Interviewer: The target is a bacterial DUF2283 domain-containing protein: MKITYDSQADALYIGLRDTQAHDNVDIEEGVSADLDTAGHVIGFEILDASKRLTPAELHSLHVENLTILPGDEAARVP

The starting nanobody, numbered sequentially along its chain: DVQLQASGGGSVQAGGSLRLSCVASQNISIFSLVGWYRQVPGSQRERVALIGSRRIDYAGSVEGRFTISRDNAKNSIYLQMNNLKPEDSAVYYCRARNQLAYWGQGTQVTVSS

A model of the two together, with the target as the first chain:
Amino acid sequence: MKITYDSQADALYIGLRDTQAHDNVDIEEGVSADLDTAGHVIGFEILDASKRLTPAELHSLHVENLTILPGDEAARVP
Amino acid sequence: DVQLQASGGGSVQAGGSLRLSCVASQNISIFSLVGWYRQVPGSQRERVALIGSRRIDYAGSVEGRFTISRDNAKNSIYLQMNNLKPEDSAVYYCRARNQLAYWGQGTQVTVSS
Repeated sequence: MKITYDSQADALYIGLRDTQAHDNVDIEEGVSADLDTAGHVIGFEILDASKRLTPAELHSLHVENLTILPGDEAARVP
Repeated sequence: DVQLQASGGGSVQAGGSLRLSCVASQNISIFSLVGWYRQVPGSQRERVALIGSRRIDYAGSVEGRFTISRDNAKNSIYLQMNNLKPEDSAVYYCRARNQLAYWGQGTQVTVSS
């Protein structure tokens, strides 16, 4: 799972699978899902991310109840 | 690698019209979302219009005045801008993405009162 932020678009992307999206559908204003050819969600885009999250939330990632892999990059980024 | 070339900017009087074009170096049908952003100096880029396979999204400040379209056969994305206002003056950038996003070079739009 890969999380990226396009600071020029103010767009947060949460990639669940590293594959090509075939389609994009609205969830709500500024929030959409990318789908594969079978209709499964492979990623989410959140527009106006700095208007939805506090600066602390935008600059950090908190992962709970993860029981494997110490290399999970879910750690908070200052 | 994807290259995007934006064009069609210029100077017009308030109330005028311009049509922006963005040509991709590859087939734009591979992108799940394409569109236009604009930027004034000192600010972040502002969403203007987005178009996917089945949806179109406009910023409230341009709805009813701007129309986005795409022509997959020409690998092109268009923005028809009508009833232009001085506050529409900005550098306009096209953006195309699948999971990874690509930006075009900007094209300047200047609207004088």

Every structure and binding outcome here is computed rather than measured.

The first swap is Gln99 to Ala, in CDR3. The glutamine lies against target Tyr13 and hydrogen-bonds to the backbone of target Arg17 and Thr19. What happens?

Designer: The modelled interaction is essentially unchanged, so the starting design remains the reference. Alanine still meets Tyr13, and its backbone bonds to target Thr4. The glutamine's own bonds appear dispensable.

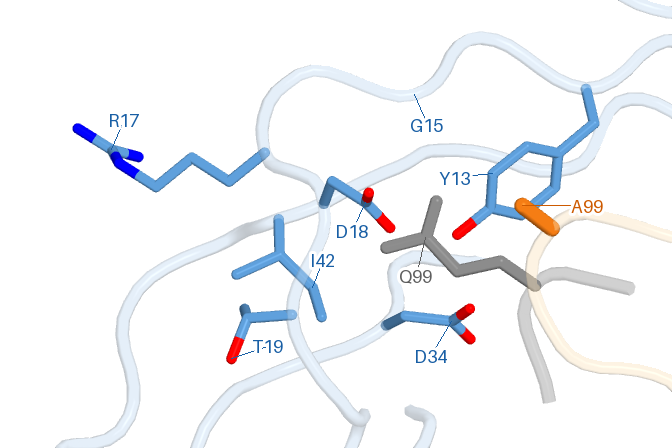
Gln99 to Ala near target Tyr13, Arg17 and Thr19, with the old side chain gray, the new one orange and target residues blue. Throughout, dashed lines are the polar contacts of just the one model drawn; the discussion ignores those that don't recur across predictions.

Interviewer: In CDR2, Ser53 hydrogen-bonds to target Asp23. What about Ser53 to Asn?

Designer: Predicted binding stays level, and the reference stands. Asparagine bonds to the backbone of target His22 instead, probably an even trade.

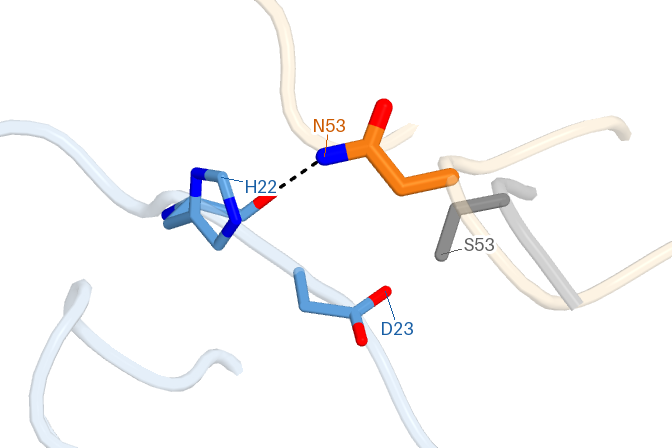
Ser53 to Asn beside target His22 and Asp23.

Interviewer: Arg95 in CDR3 forms salt bridges with target Asp6 and Glu45 and rests against target Ala9. How does Arg95 to Asn fare?

Designer: This mutant is less likely to bind, by the model, and is dropped. Its placement on the target is too uncertain to read contacts from. Presumably a short, neutral side chain cannot replace a long, positive one between those acids.

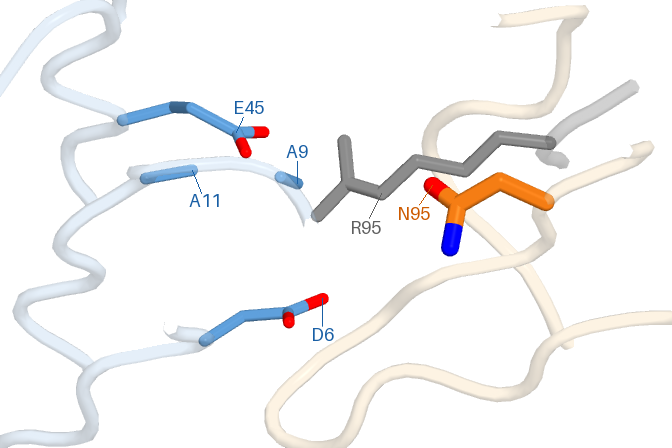
Arg95 to Asn among target Asp6, Ala9 and Glu45.

Interviewer: And Ile30 to Tyr, in CDR1? The isoleucine only grazes target Gln20 and Ala21.

Designer: The predicted outcome is about the same, so isoleucine stays. The ring settles against Gln20, but extra contact at this edge seems to add little.

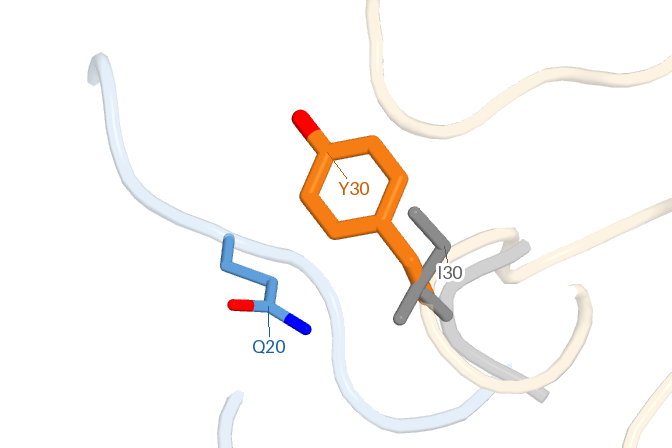
Ile30 to Tyr next to target Gln20.

Interviewer: Asn98 in CDR3 sits against target Gln20 and Ala21, hydrogen-bonding to the latter's backbone. What does Asn98 to Asp do?

Designer: It makes no real difference to the modelled interaction and isn't kept. Aspartate only brushes that loop and loses the hydrogen bond, which suggests the bond itself is not essential.

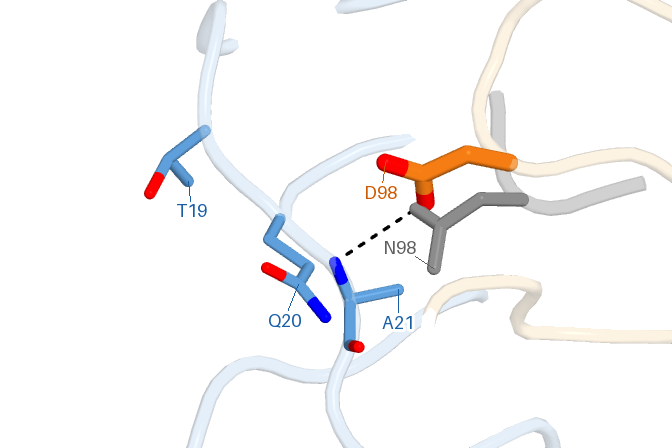
Asn98 to Asp by target Thr19, Gln20 and Ala21.

Interviewer: Ser32 in CDR1 hydrogen-bonds to target Asp34. What comes of Ser32 to Leu?

Designer: The modelled interaction gets stronger, and this mutant becomes the reference. Leucine fits against target Asp23, Asn24 and Asp34, while binder Arg47 and Arg54 gain contact with target Leu47 and Val25, respectively. Even polar residues offer carbon surfaces, and covering them probably outweighs serine's hydrogen bond.

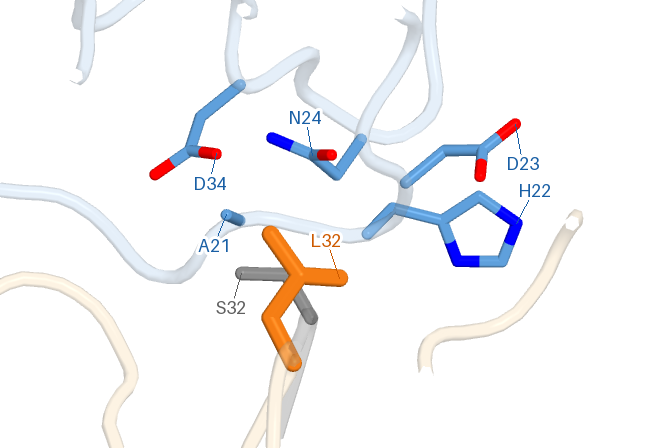
Ser32 to Leu among target Asp23, Asn24 and Asp34.

Interviewer: Ala101 in CDR3 just reaches target Asp6. What about Ala101 to Leu?

Designer: Here the modelled interaction gets weaker, so alanine stays. Leucine presses against Asp6, an acid that binder Arg95 and Trp103 already engage. Greasy bulk may disturb that polar arrangement.

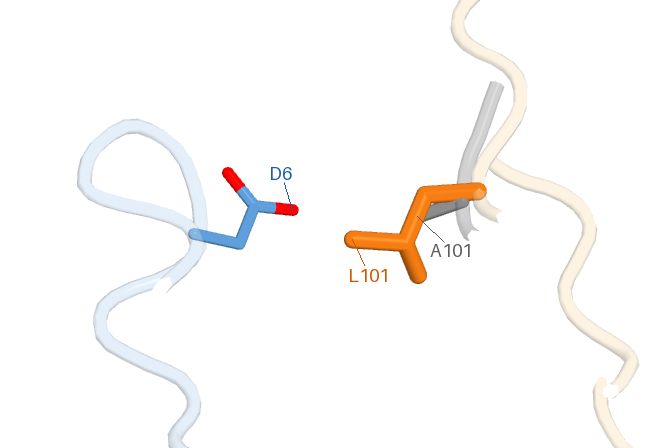
Ala101 to Leu beside target Asp6.

Interviewer: Ile30 now skims only target Gln20. How does Ile30 to Ser go?

Designer: By the model, it is less likely to bind, and the reference holds. Serine makes no lasting contact, and binder Leu32 loses touch with target Asn24. Since tyrosine was tolerated, bulk here may help support CDR1.

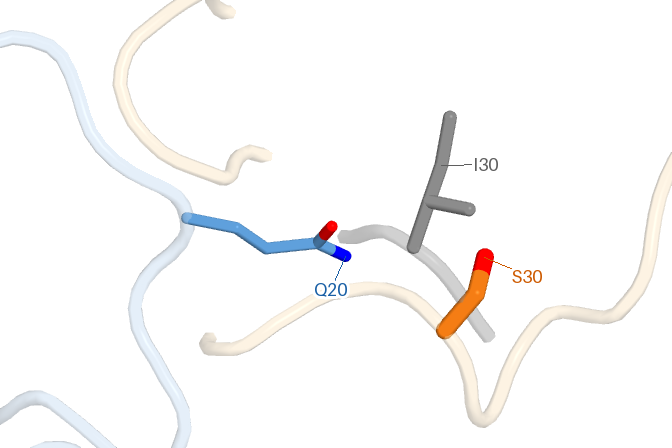
Ile30 to Ser near target Gln20.

Interviewer: What about Ser53 to Arg, replacing the serine that bonds to target Asp23?

Designer: Predicted binding hardly moves, so serine remains. Arginine lies along target His22 and bonds to its backbone, without a salt bridge to Asp23. Binder Asp57 also ends up near the like-charged target Asp26. The position seems to accept varied polar side chains.

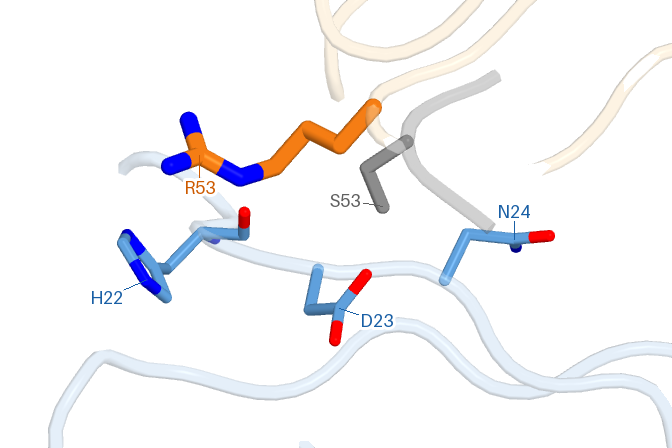
Ser53 to Arg by target His22, Asp23 and Asn24.

Interviewer: Leu32 nestles against target Asp23, Asn24 and Asp34. What does Leu32 to Arg bring?

Designer: A weaker modelled interaction, so leucine is retained. Arginine contacts target Ala21 and Asp23 but forms no salt bridge, despite the nearby acids. It probably pays to bury a charge without pairing it.

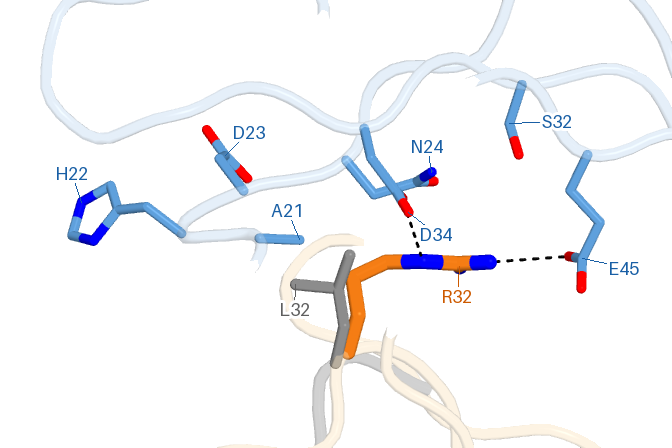
Leu32 to Arg among target Ala21, Asp23, Asn24 and Asp34.

Interviewer: Arg54 in CDR2 makes a salt bridge with target Asp23 and leans on target Val25. And Arg54 to Ser?

Designer: That mutant is less likely to bind, by the model, and is set aside. Serine only brushes target Asp23 and Asn24, apparently lacking both the charge and the reach this spot needs.

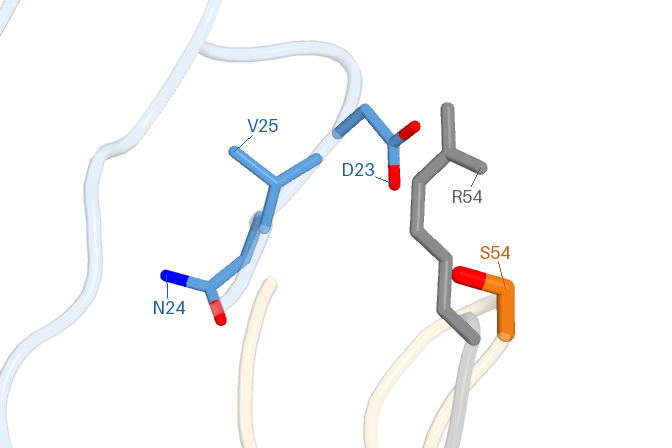
Arg54 to Ser near target Asp23, Asn24 and Val25.

Interviewer: Ile28 in CDR1 has no consistent contact with the target. What happens with Ile28 to Leu?

Designer: The modelled interaction gets stronger, making this the reference, with Leu32 carried along. Leucine also stays clear of the target, so contacts don't explain the gain. An effect on loop shape is possible.

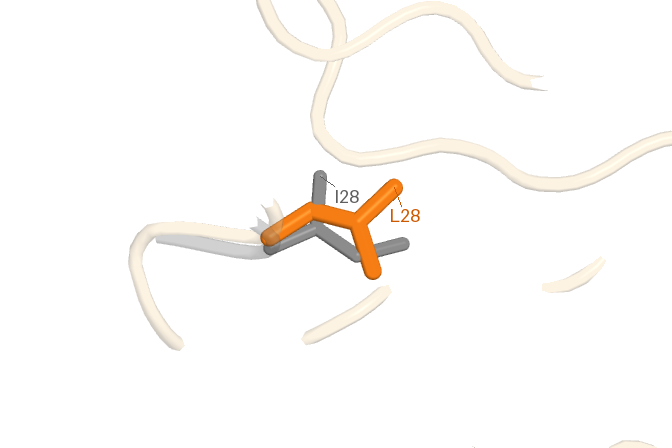
Ile28 to Leu, with no target residue close enough to be drawn.

Interviewer: In this reference, Arg54 pairs with target Asp23, touches target Val25 and bonds to the backbone of target Asn24. What about Arg54 to Asn?

Designer: The model makes it far less likely to bind, and arginine stays. Asparagine manages a hydrogen bond to Asp23, but the salt bridge and the other contacts go, and binder Asn98 loses its hold on target Gln20 and Ala21. As with serine, a short neutral residue seems a poor substitute.

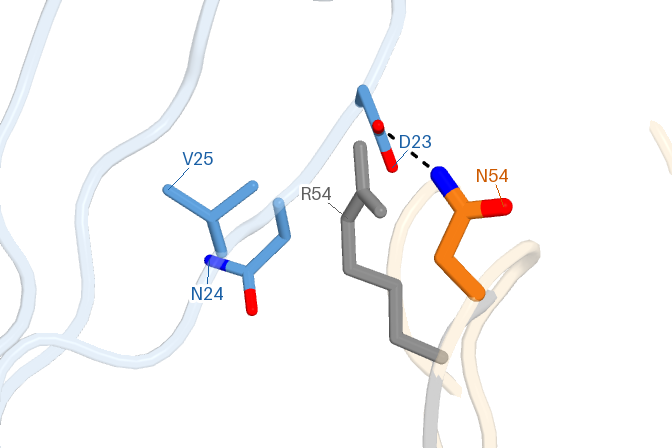
Arg54 to Asn beside target Asp23, Asn24 and Val25.

Interviewer: Leu33 in CDR1 lightly touches target Asn24 and Glu45. How does Leu33 to Val turn out?

Designer: With valine the modelled interaction gets stronger, and the swap joins Leu28 and Leu32 in the reference. Valine makes no persistent contact itself, but binder Ser53 gains a hydrogen bond to the backbone of Asn24. The smaller side chain may let neighbouring loops settle better.

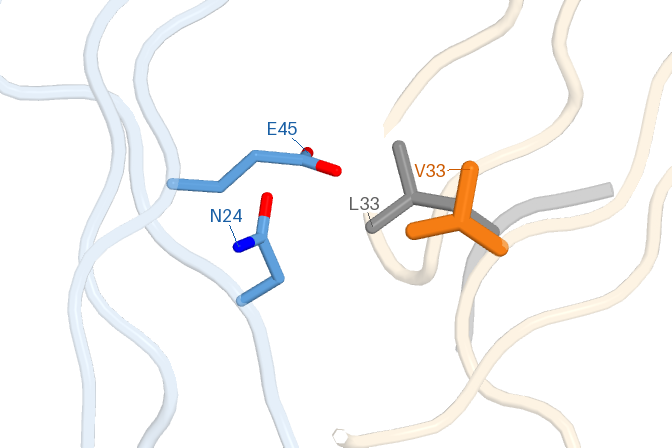
Leu33 to Val near target Asn24 and Glu45.

Interviewer: Leu32 now lies along target Ala21, His22, Asp23 and Asn24. What does Leu32 to Arg do in this setting?

Designer: The modelled interaction gets weaker, so the reference keeps leucine. Arginine covers the same stretch and adds a hydrogen bond to the His22 backbone, yet still finds no salt bridge. Its unpaired charge is again the likely cost.

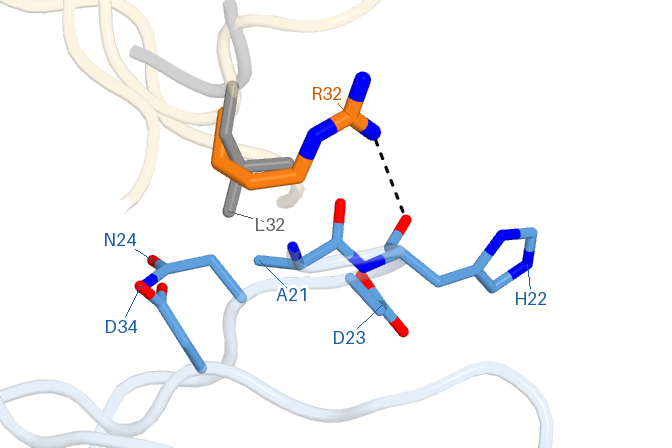
Leu32 to Arg along target Ala21, His22, Asp23 and Asn24.

Interviewer: Asn98 still rests on target Gln20 and Ala21, with its bond to the Ala21 backbone. What about Asn98 to Val?

Designer: Predicted binding is much weaker, and the swap is discarded. Valine only grazes target Asp34, and binder Gln99 loses its bond to the backbone of target Thr19. Aspartate also gave up asparagine's contacts, without a penalty, so shape may matter more. Both suit tight turns that branched, nonpolar valine often resists.

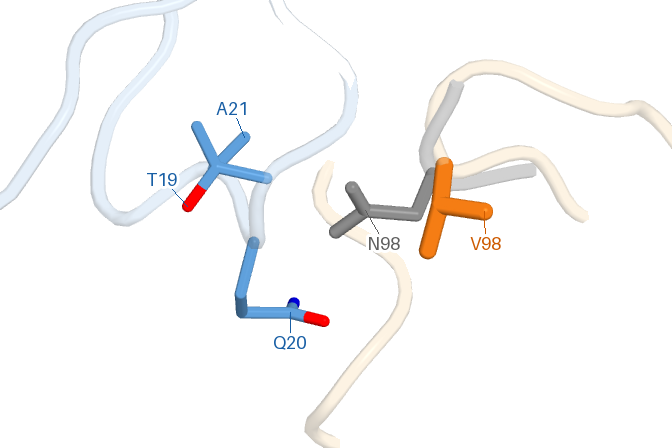
Asn98 to Val by target Thr19, Gln20 and Ala21.

Interviewer: Which design comes out best overall?

Designer: The one combining Ser32 to Leu, Ile28 to Leu and Leu33 to Val, all in CDR1. By the model it is far more likely to bind than the starting design, though its predicted interface is only moderately confident.

Its sequence is: DVQLQASGGGSVQAGGSLRLSCVASQNLSIFLVVGWYRQVPGSQRERVALIGSRRIDYAGSVEGRFTISRDNAKNSIYLQMNNLKPEDSAVYYCRARNQLAYWGQGTQVTVSS

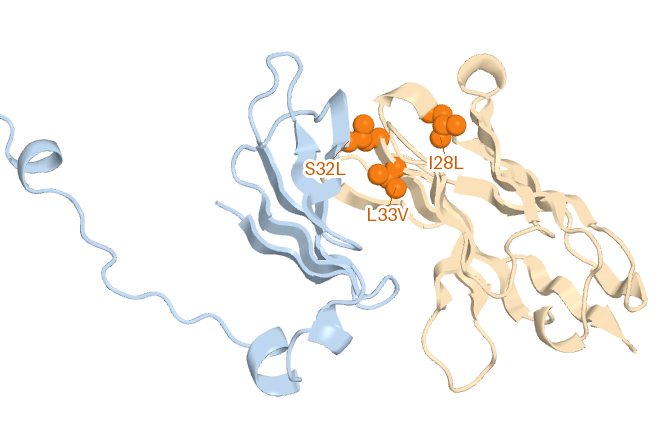
The whole final complex, with the target pale blue, the binder pale orange and side chains that differ from the start as orange spheres.

Interviewer: So what does this target want from a binder?

Designer: The predictions favor arginines that pair with its acids: binder Arg54 with target Asp23, and binder Arg95 with target Asp6. Binder Arg47, Arg55 and Arg97 make further salt bridges, to target Asp48, to Asp26, and to Asp34 and Glu45, respectively. Binder Tyr37, Arg45 and Trp103 cover the target's stretch from Asp6 to Ala9. These supporting positions are never swapped, so their importance is inferred from contacts alone.

At binder position 32, the model favors nonpolar leucine against the target's Ala21 to Asn24 stretch, with leucine at 28 and valine at 33 helping indirectly. Position 98 does best with asparagine or aspartate, and position 30 with some bulk, while 53 and 99 tolerate the changes tried. The predictions argue against short neutral residues at 54 or 95, arginine at 32, serine at 30, valine at 98 and leucine at 101.